Mutating a nanobody against a Periconia EthD domain-containing protein

The target is an EthD domain-containing protein from Periconia.

Target sequence: MSTSTAKPAVIITCLYPRVPEFSFNTDYYLSTHIPLAKELWGPLGMGRVSVAEVTGSPDYAYKITIEFKDLESWETALEDESTRRLGDDGKNFTNSKPVFIAGNVIG

Starting nanobody, numbered sequentially along the chain: EVQLVESGGGLVQPGGSLRLSCAASGFLDDTYRLSWVRQAPGKGLEWVSYITVLRGRTNYADSVKGRFTISRDNSKNTLYLQMNSLRAEDTASYYCAREDVLTPEIDVWGQGTLVTVSS

A model of the two together, with the target as the first chain:
């Protein structure tokens, strides 16, 4: 259930660094990888996901904002066996290893 | 670039204690865990313990449970292994290692520090 009135307790920032020979298949990412993430992590507490192309930073090409129910849910998602499919799927759209940063919502 | 540098090894008597340190440089995001792995002379690698970056959850090999404690000081980006009640079979080179939880594999190794447990 998506609750438009509920504030998430945790926001996850996923960043894809610009690496040498950087490549990123955005069509695959949006049409296959993100739906897979929603399928696997939705039952584990994942909420809204926003994907943005970075405009000014030389260090990062894409940033994704992921809302999660709480930090425990995010930790559970990272350690769930099915999450290996998301990690393995990376080779199908990019040569960049993403960085994940979690934060508790305080405002 | 992430680098891991171990210290604190040495000679200790059976029943003694030793604390190993691993100074991490570079960025460690939520998807990593830090591990201690050891190699006894002439033997293969044996995983000892890990601690996760996200929430500091720990796990231990059965051979060290109750005797070893892994911990992390986030402010110093330093990993520790407190080793108590040491036994001769704990003699090994101890390595600090970084492992990605999403695609489990060790991708950064330290140089190792030698622990010798002997009378």
């Amino acid at each position: 259930m998506s609750t438009s009135t509920a504030k998430p307790a945790v926001i996850i920032t996923c960043l894809y660094p610009r690496v040498p020979e950087f490549s990123f298949n955005t069509d695959y990412y949006l049409s296959t990888h993100i739906p897979l993430a929603k399928e696997l992590w939705g039952p584990l507490g994942m909420g809204r996901v926003s994907v943005a192309e970075v405009t000014g930073s030389p260090d990062y090409a894409y940033k994704i904002t992921i809302e999660f129910k709480d930090l425990e849910s995010w930790e559970t998602a990272l350690e769930d066996e099915s999450t290996r499919r998301l990690g393995d799927d990376g080779k199908n759209f990019t040569n960049s290893k993403p960085v994940f940063i979690a934060g508790n919502v305080i405002g | 670039e992430v680098q891991l540098v171990e210290s604190g090894g040495g000679l200790v008597q059976p029943g003694g204690s030793l604390r190993l340190s691993c100074a991490a440089s570079g960025f460690l995001d939520d998807t990593y865990r830090l591990s201690w792995v050891r190699q006894a002379p002439g033997k293969g690698l044996e995983w000892v313990s890990y601690i996760t970056v996200l929430r500091g959850r720990t796990n231990y090999a059965d051979s060290v449970k109750g005797r070893f404690t892994i911990s992390r000081d986030n402010s110093k980006n330093t990993l520790y292994l407190q080793m108590n009640s040491l036994r001769a079979e704990d003699t090994a080179s101890y390595y600090c290692a970084r492992e990605d939880v999403l695609t489990p594999e060790i991708d950064v190794w330290g140089q190792g520090t030698l622990v010798t447990v002997s009378s």

All structures and outcomes described here were computed, and none was measured in an experiment.

The first variant changed the nanobody's D to W at position 30 in CDR1 and L to E at position 102 in CDR3. The starting design could not be placed reliably on the target, so neither old residue had contacts to point to. The pair was predicted to be deleterious, and the start remained the running best. The variant had no dependable pose either, leaving no structural explanation.

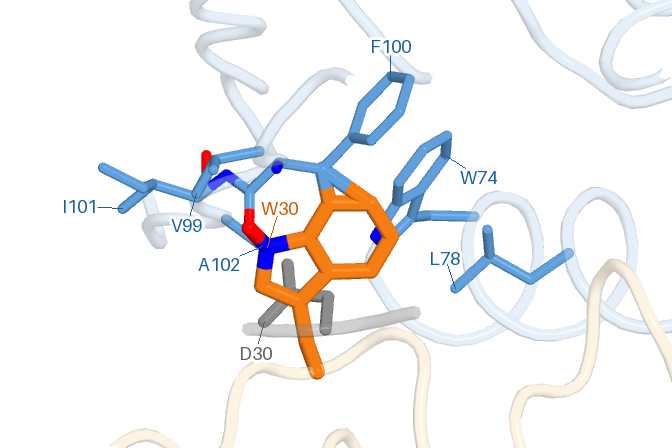
D to W at position 30 is shown with target W74, L78 and V99 to A102, with the old side chain gray, the new one orange and the target's residues blue. In every panel, a dashed line is a polar contact in that particular model; a bond that most other predictions lack is treated as absent in the text.

Next came T to G at position 31 and Y to F at position 32, two CDR1 residues without established partners. These were predicted to be neutral and were not kept. Removing the threonine side chain and the tyrosine hydroxyl left the placement as uncertain as before.

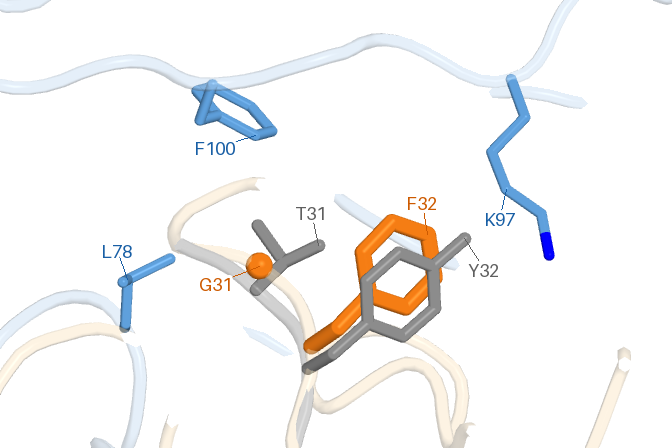
T to G at position 31 and Y to F at position 32 appear with target L78, K97 and F100.

Another variant combined T to V at position 31 with P to E at position 104 in CDR3, again at sites with no defined contacts. It was predicted to bind about as well as the start, which stayed in place. A more hydrophobic CDR1 and an extra CDR3 charge did not settle the pose.

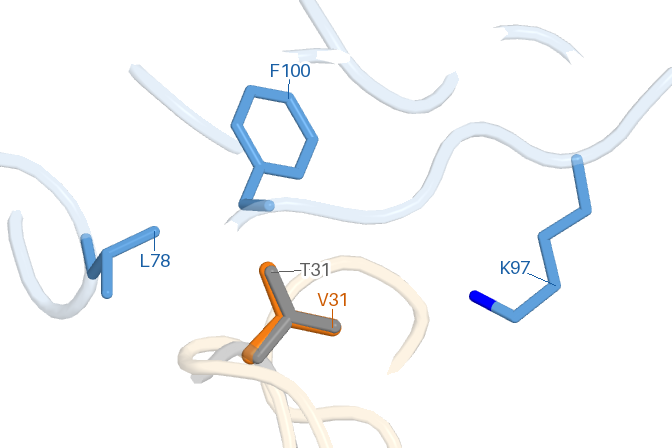
T to V at position 31 is drawn beside target L78, K97 and F100.

D to E at position 30 was then paired with R to G at position 55 in CDR2. What the old residues touched was unknown. Predicted binding was essentially unchanged, and neither mutation was retained. Lengthening the acid and deleting the arginine side chain still gave no trustworthy complex.

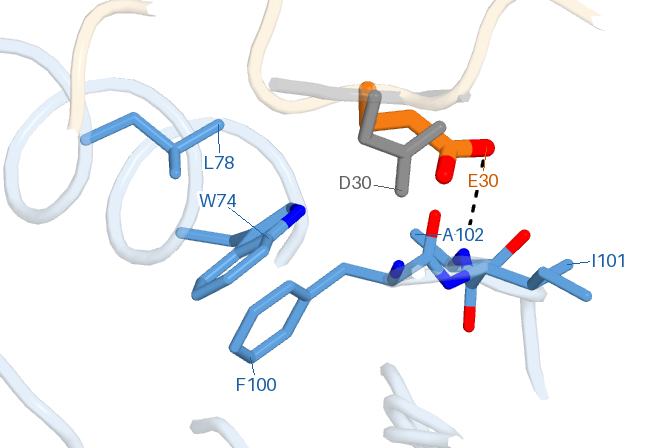
D to E at position 30 is shown near target W74, L78, F100, I101 and A102.

The following variant made Y to R at position 32 and R to Y at position 55, exchanging two residues that had no assignable contacts. It was a poorer predicted binder than the start and was dropped. With its placement also unresolved, the loss could not be traced to either site.

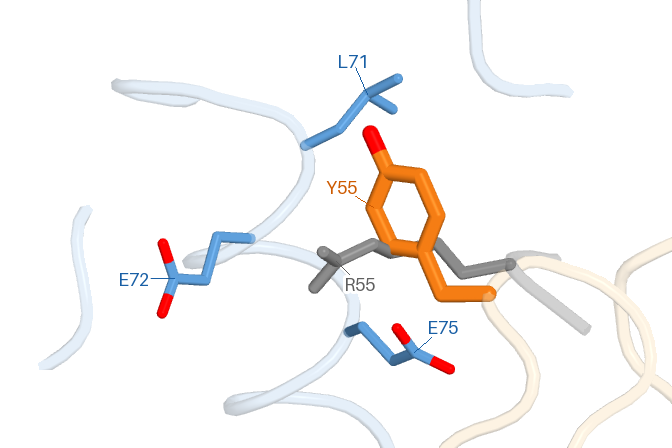
R to Y at position 55 appears with target L71, E72 and E75.

R to P at position 55 and P to Y at position 104 likewise replaced residues whose partners were undetermined. The combination was predicted to bind worse, so the start stood. Adding or removing a proline can alter a loop's shape, but there was no reliable pose in which to check that.

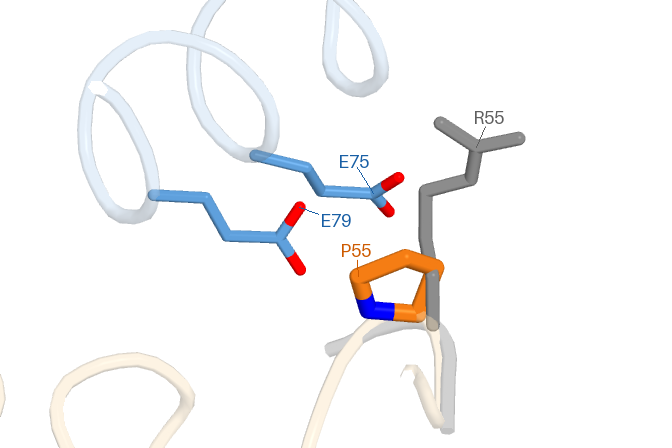
R to P at position 55 is shown with target E75 and E79, with the old binder laid onto the new pose.

Two CDR2 mutations followed, V to I at position 53 and R to L at position 55, neither old residue having a known contact. They were predicted to be beneficial, and this variant became the running best. The nanobody now had a credible pose. Its L55 lay against target L71, E72 and E75, and the L55 backbone hydrogen bonded to E75, while I53 made no consistent contact. Leucine plausibly suited this helical surface by covering L71 and the nonpolar stems of the glutamates. The glycine, tyrosine and proline variants had produced no such pose, though each had a different companion mutation, and an indirect role for I53 remained possible.

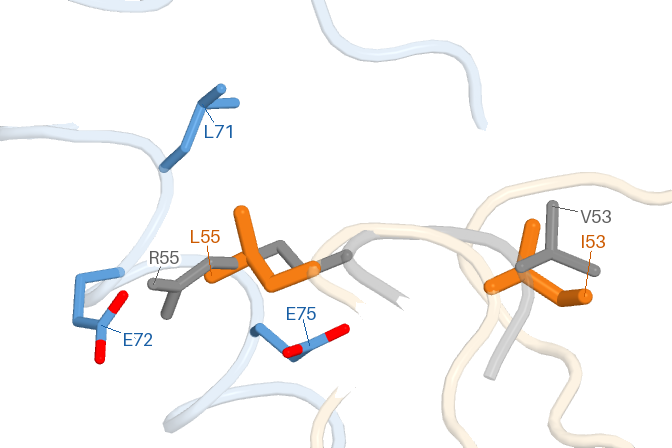
R to L at position 55 and V to I at position 53 are shown with target L71, E72 and E75.

On that background, CDR3 received V to M at position 101 and P to G at position 104. The valine had rested on target L78, and the proline on target R84. This was a far better predicted binder and took over as the running best. The nanobody's M101 still packed against L78, while G104 only grazed R84. Elsewhere, nanobody L102 reached target W41, Y50 hydrogen bonded to target E79, and R33 came close to the like charge of target R84. Nanobody D29, D30 and L54 lost contacts with target V99, A102 and W74, respectively. Flexible methionine and glycine may have let CDR3 settle differently, but their own contacts did not explain so large a gain.

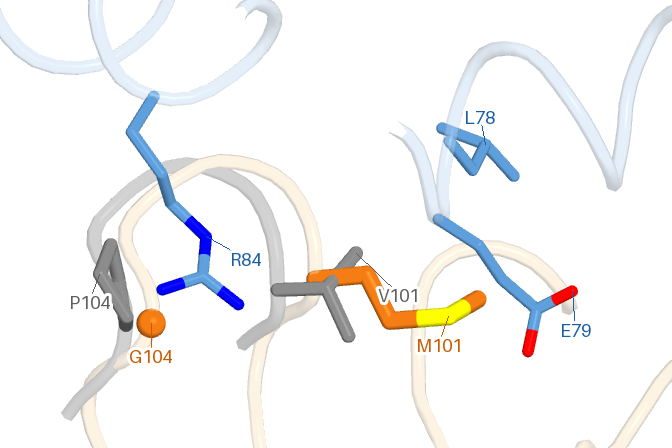
V to M at position 101 and P to G at position 104 appear with target L78, E79 and R84.

Next were Y to D at position 32 and G to D at position 104. The tyrosine had hydrogen bonded to target K97, and the glycine had brushed target R84. The result was predicted to be neutral, and the running best was unchanged. Although each aspartate was near a positive target residue, both made only marginal contact. Nanobody D100 lost its salt bridge to K97 and Y50 its hydrogen bond, while F27 and D29 gained packing on the target strand and R33 no longer sat close to R84. These gains and losses may have cancelled.

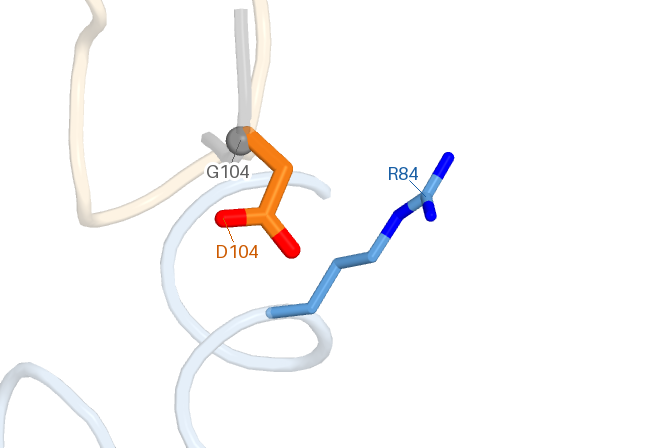
G to D at position 104 is drawn next to target R84.

The next variant carried D to V at position 30, T to N at position 52 and G to R at position 56. D30 had only skimmed target W74, L78, F100 and A102. T52 had packed against and hydrogen bonded to target E75, which G56 touched lightly. The trio was predicted to bind better and became the running best. V30 now packed on W74, F100 and A102, and N52 hydrogen bonded to both E75 and E79, whereas R56 found no lasting partner. Nanobody R33 left target R84 and formed a salt bridge with E79, although the Y32 and Y50 hydrogen bonds disappeared. A compact hydrophobe on an aromatic patch and hydrogen bond donors facing glutamates both made chemical sense, but their contributions could not be separated.

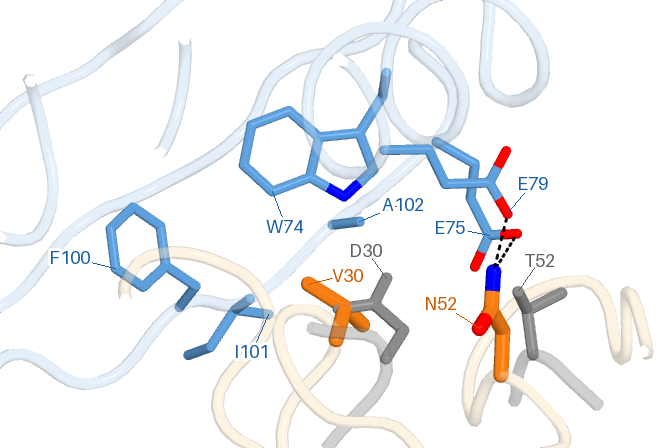
D to V at position 30 and T to N at position 52 are shown with target W74, E75, E79, F100, I101 and A102.

T to I at position 31 was then combined with R to H at position 57. T31 had packed against target W74, L78 and F100. R57 had formed salt bridges with target E72, E75 and E79, packed on E75, and hydrogen bonded to T76 and the E72 backbone. These mutations were predicted to be deleterious and were discarded. I31 kept W74 and F100 but lost L78, and H57 made only hydrogen bonds to E72 and E79. Histidine is shorter than arginine and mostly uncharged, so the missing salt bridges were a likely cause, though isoleucine may have contributed.

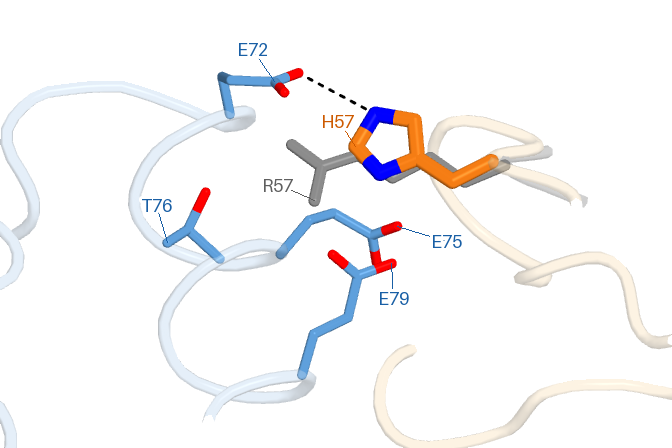
R to H at position 57 appears with target E72, E75, T76 and E79.

Another variant made T to S at position 31, where threonine sat on target W74, L78 and F100, and R to G at position 56, where arginine had no stable contact. It was predicted to bind about the same and was not carried forward. S31 retained L78 and F100, G56 grazed target E75, and nanobody L54 picked up target L71. Apparently neither the threonine methyl group nor this arginine was essential.

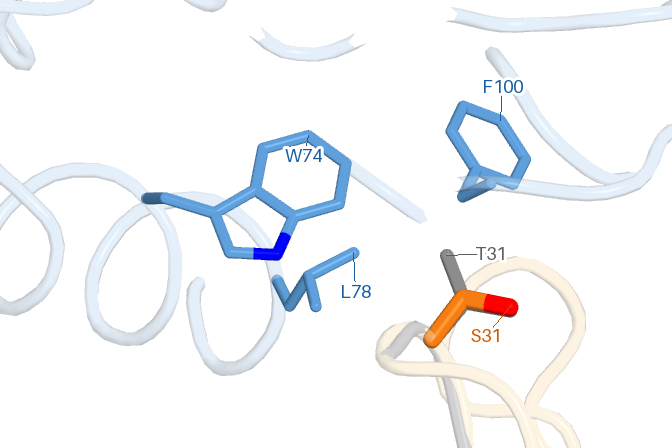
T to S at position 31 is shown against target W74, L78 and F100.

D to E at position 29 came with R to Q at position 57. D29 had packed against target F100 and hydrogen bonded to its backbone, and R57 had engaged target E72, E75, T76 and E79. The variant was a far poorer predicted binder and was set aside. E29 had no persistent contact, and Q57 scarcely reached E75 and E79. Nanobody V30 also lost target W74 and R33 its salt bridge, although Y32 regained its hydrogen bond to target K97. Neutral glutamine could not replace arginine's charge, and glutamate may have been too long for the backbone hydrogen bond, so both loops probably suffered.

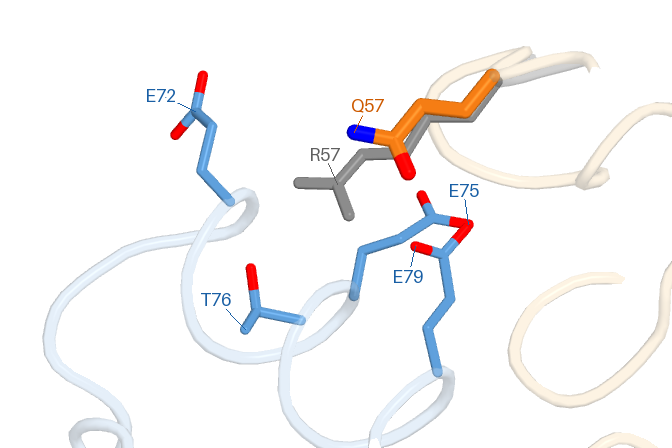
R to Q at position 57 is drawn with target E72, E75, T76 and E79.

Then L to I at position 28 was paired with T to S at position 31. The leucine had no regular contact, while the threonine lay on target W74, L78 and F100. The pair was predicted to be beneficial and became the running best. I28 also stayed clear of the target, and S31 packed only on F100. Nanobody D29 gained target V99, and L54 traded target E75 for L71, while N52 lost its hydrogen bond to E75. Since serine had been neutral alongside a different mutation, I28 might have helped by adjusting the shape of CDR1, but the direct contacts did not account for the improvement.

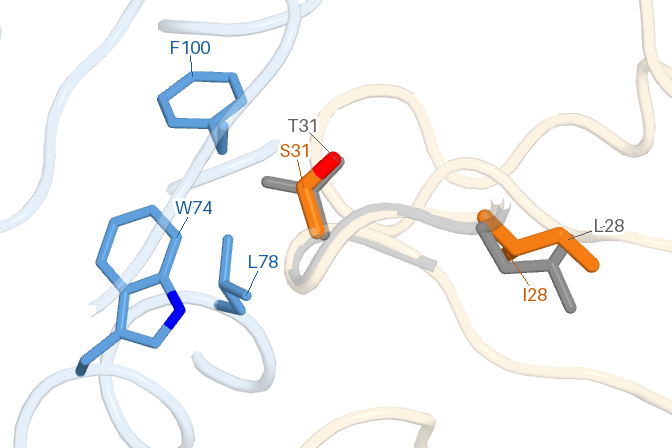
T to S at position 31 and L to I at position 28 appear with target W74, L78 and F100.

The next mutations were D to S at position 29 and L to F at position 55. D29 had packed on target V99 and F100 and hydrogen bonded to the F100 backbone. L55 had covered target L71, E72 and E75, with a backbone hydrogen bond to E75. This variant was predicted to bind far worse and was not kept. S29 preserved the V99 contact and the hydrogen bond, but F55 no longer held the target. Nanobody L54 lost L71 and R33 lost E79, and new contacts from V30 and R56 evidently did not compensate. The rigid ring probably fitted poorly where leucine had sat, although the serine could have shared the blame.

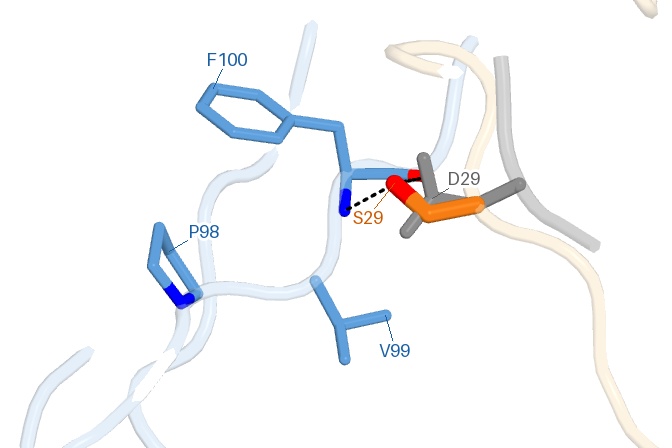
D to S at position 29 is shown with target P98, V99 and F100.

V to L at position 30 and S to I at position 31 enlarged two CDR1 residues. The valine had packed on target W74, F100 and A102, and the serine on F100. The result was a poorer predicted binder, so the running best held. L30 added target I101 and I31 added target L78, but nanobody Y32 lost its packing on target K97, and L54 lost target L71. The extra bulk may have nudged the nanobody away from its other contacts. Both variants with isoleucine at position 31 had fared worse, though neither tested it alone.

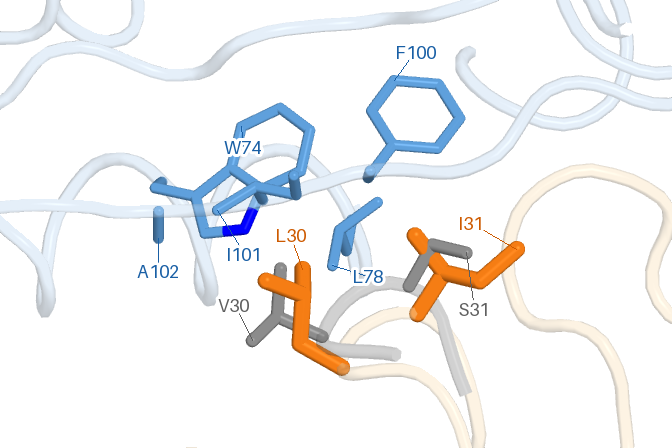
V to L at position 30 and S to I at position 31 are drawn with target W74, L78, F100, I101 and A102.

A further variant made S to D at position 31, N to A at position 52 and L to M at position 102. S31 had touched target F100, and N52 had packed on target E75 and hydrogen bonded to E79. L102 had nestled against target W41, L78 and F100, its backbone hydrogen bonding to target R84. The combination was predicted to be strongly deleterious and was rejected. The nanobody could no longer be placed with confidence. A charge beside an aromatic ring, a deleted hydrogen bond donor and a reshaped hydrophobic side chain could each have contributed.

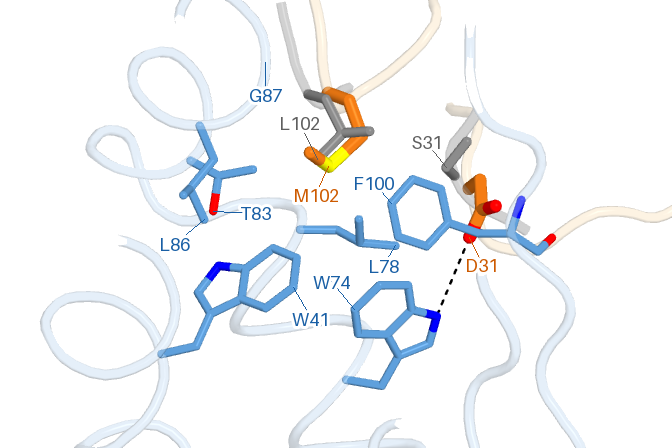
L to M at position 102 and S to D at position 31 appear with target W41, W74, L78, T83, L86, G87 and F100.

The best design overall was the variant that introduced I28 and S31, on top of V30, N52, I53, L55, R56, M101 and G104. It was a far better predicted binder than the start and had a confidently modelled interface.

Its sequence: EVQLVESGGGLVQPGGSLRLSCAASGFIDVSYRLSWVRQAPGKGLEWVSYINILLRRTNYADSVKGRFTISRDNSKNTLYLQMNSLRAEDTASYYCAREDMLTGEIDVWGQGTLVTVSS

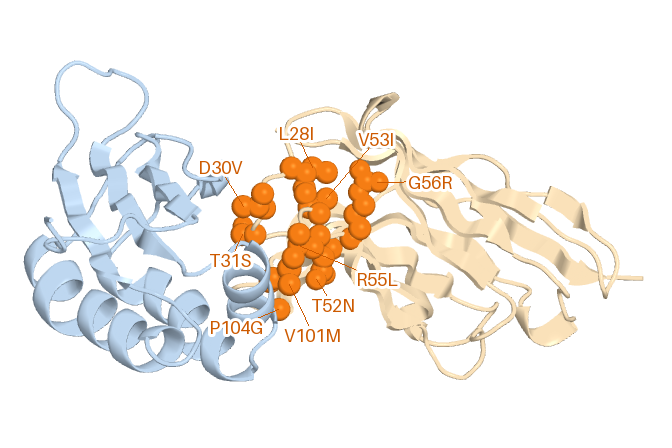
The whole final complex is shown with the target pale blue, the binder pale orange and the side chains that differ from the start as orange spheres.

For this target, the predictions favored a binder that pairs modest hydrophobic side chains with well-placed charges. At the target's acidic helix, they favored arginine at nanobody position 57 facing E72, E75 and E79, supported by R33 and the hydrogen bond donor N52 at E79. Leucines at nanobody positions 54 and 55 covered target L71.

At the target's hydrophobic patch, the predictions favored a compact valine at nanobody position 30 against W74, F100 and A102, a small serine at 31, and a short aspartate at 29 reaching the F100 backbone. In CDR3, they favored methionine at 101 on target L78 and E79, and leucine at 102 against target W41, L78 and F100, with both backbones hydrogen bonding to target R84. Nanobody T103 rested on target G87, while Y32 packed on target K97 and D100 and D107 formed salt bridges with it.

The predictions argued against losing the positive charge at nanobody position 57, putting an aromatic ring at 55, adding bulk at 30 and 31, or replacing D29 or L102. Every variant changed more than one residue, so these preferences are inferences from combinations.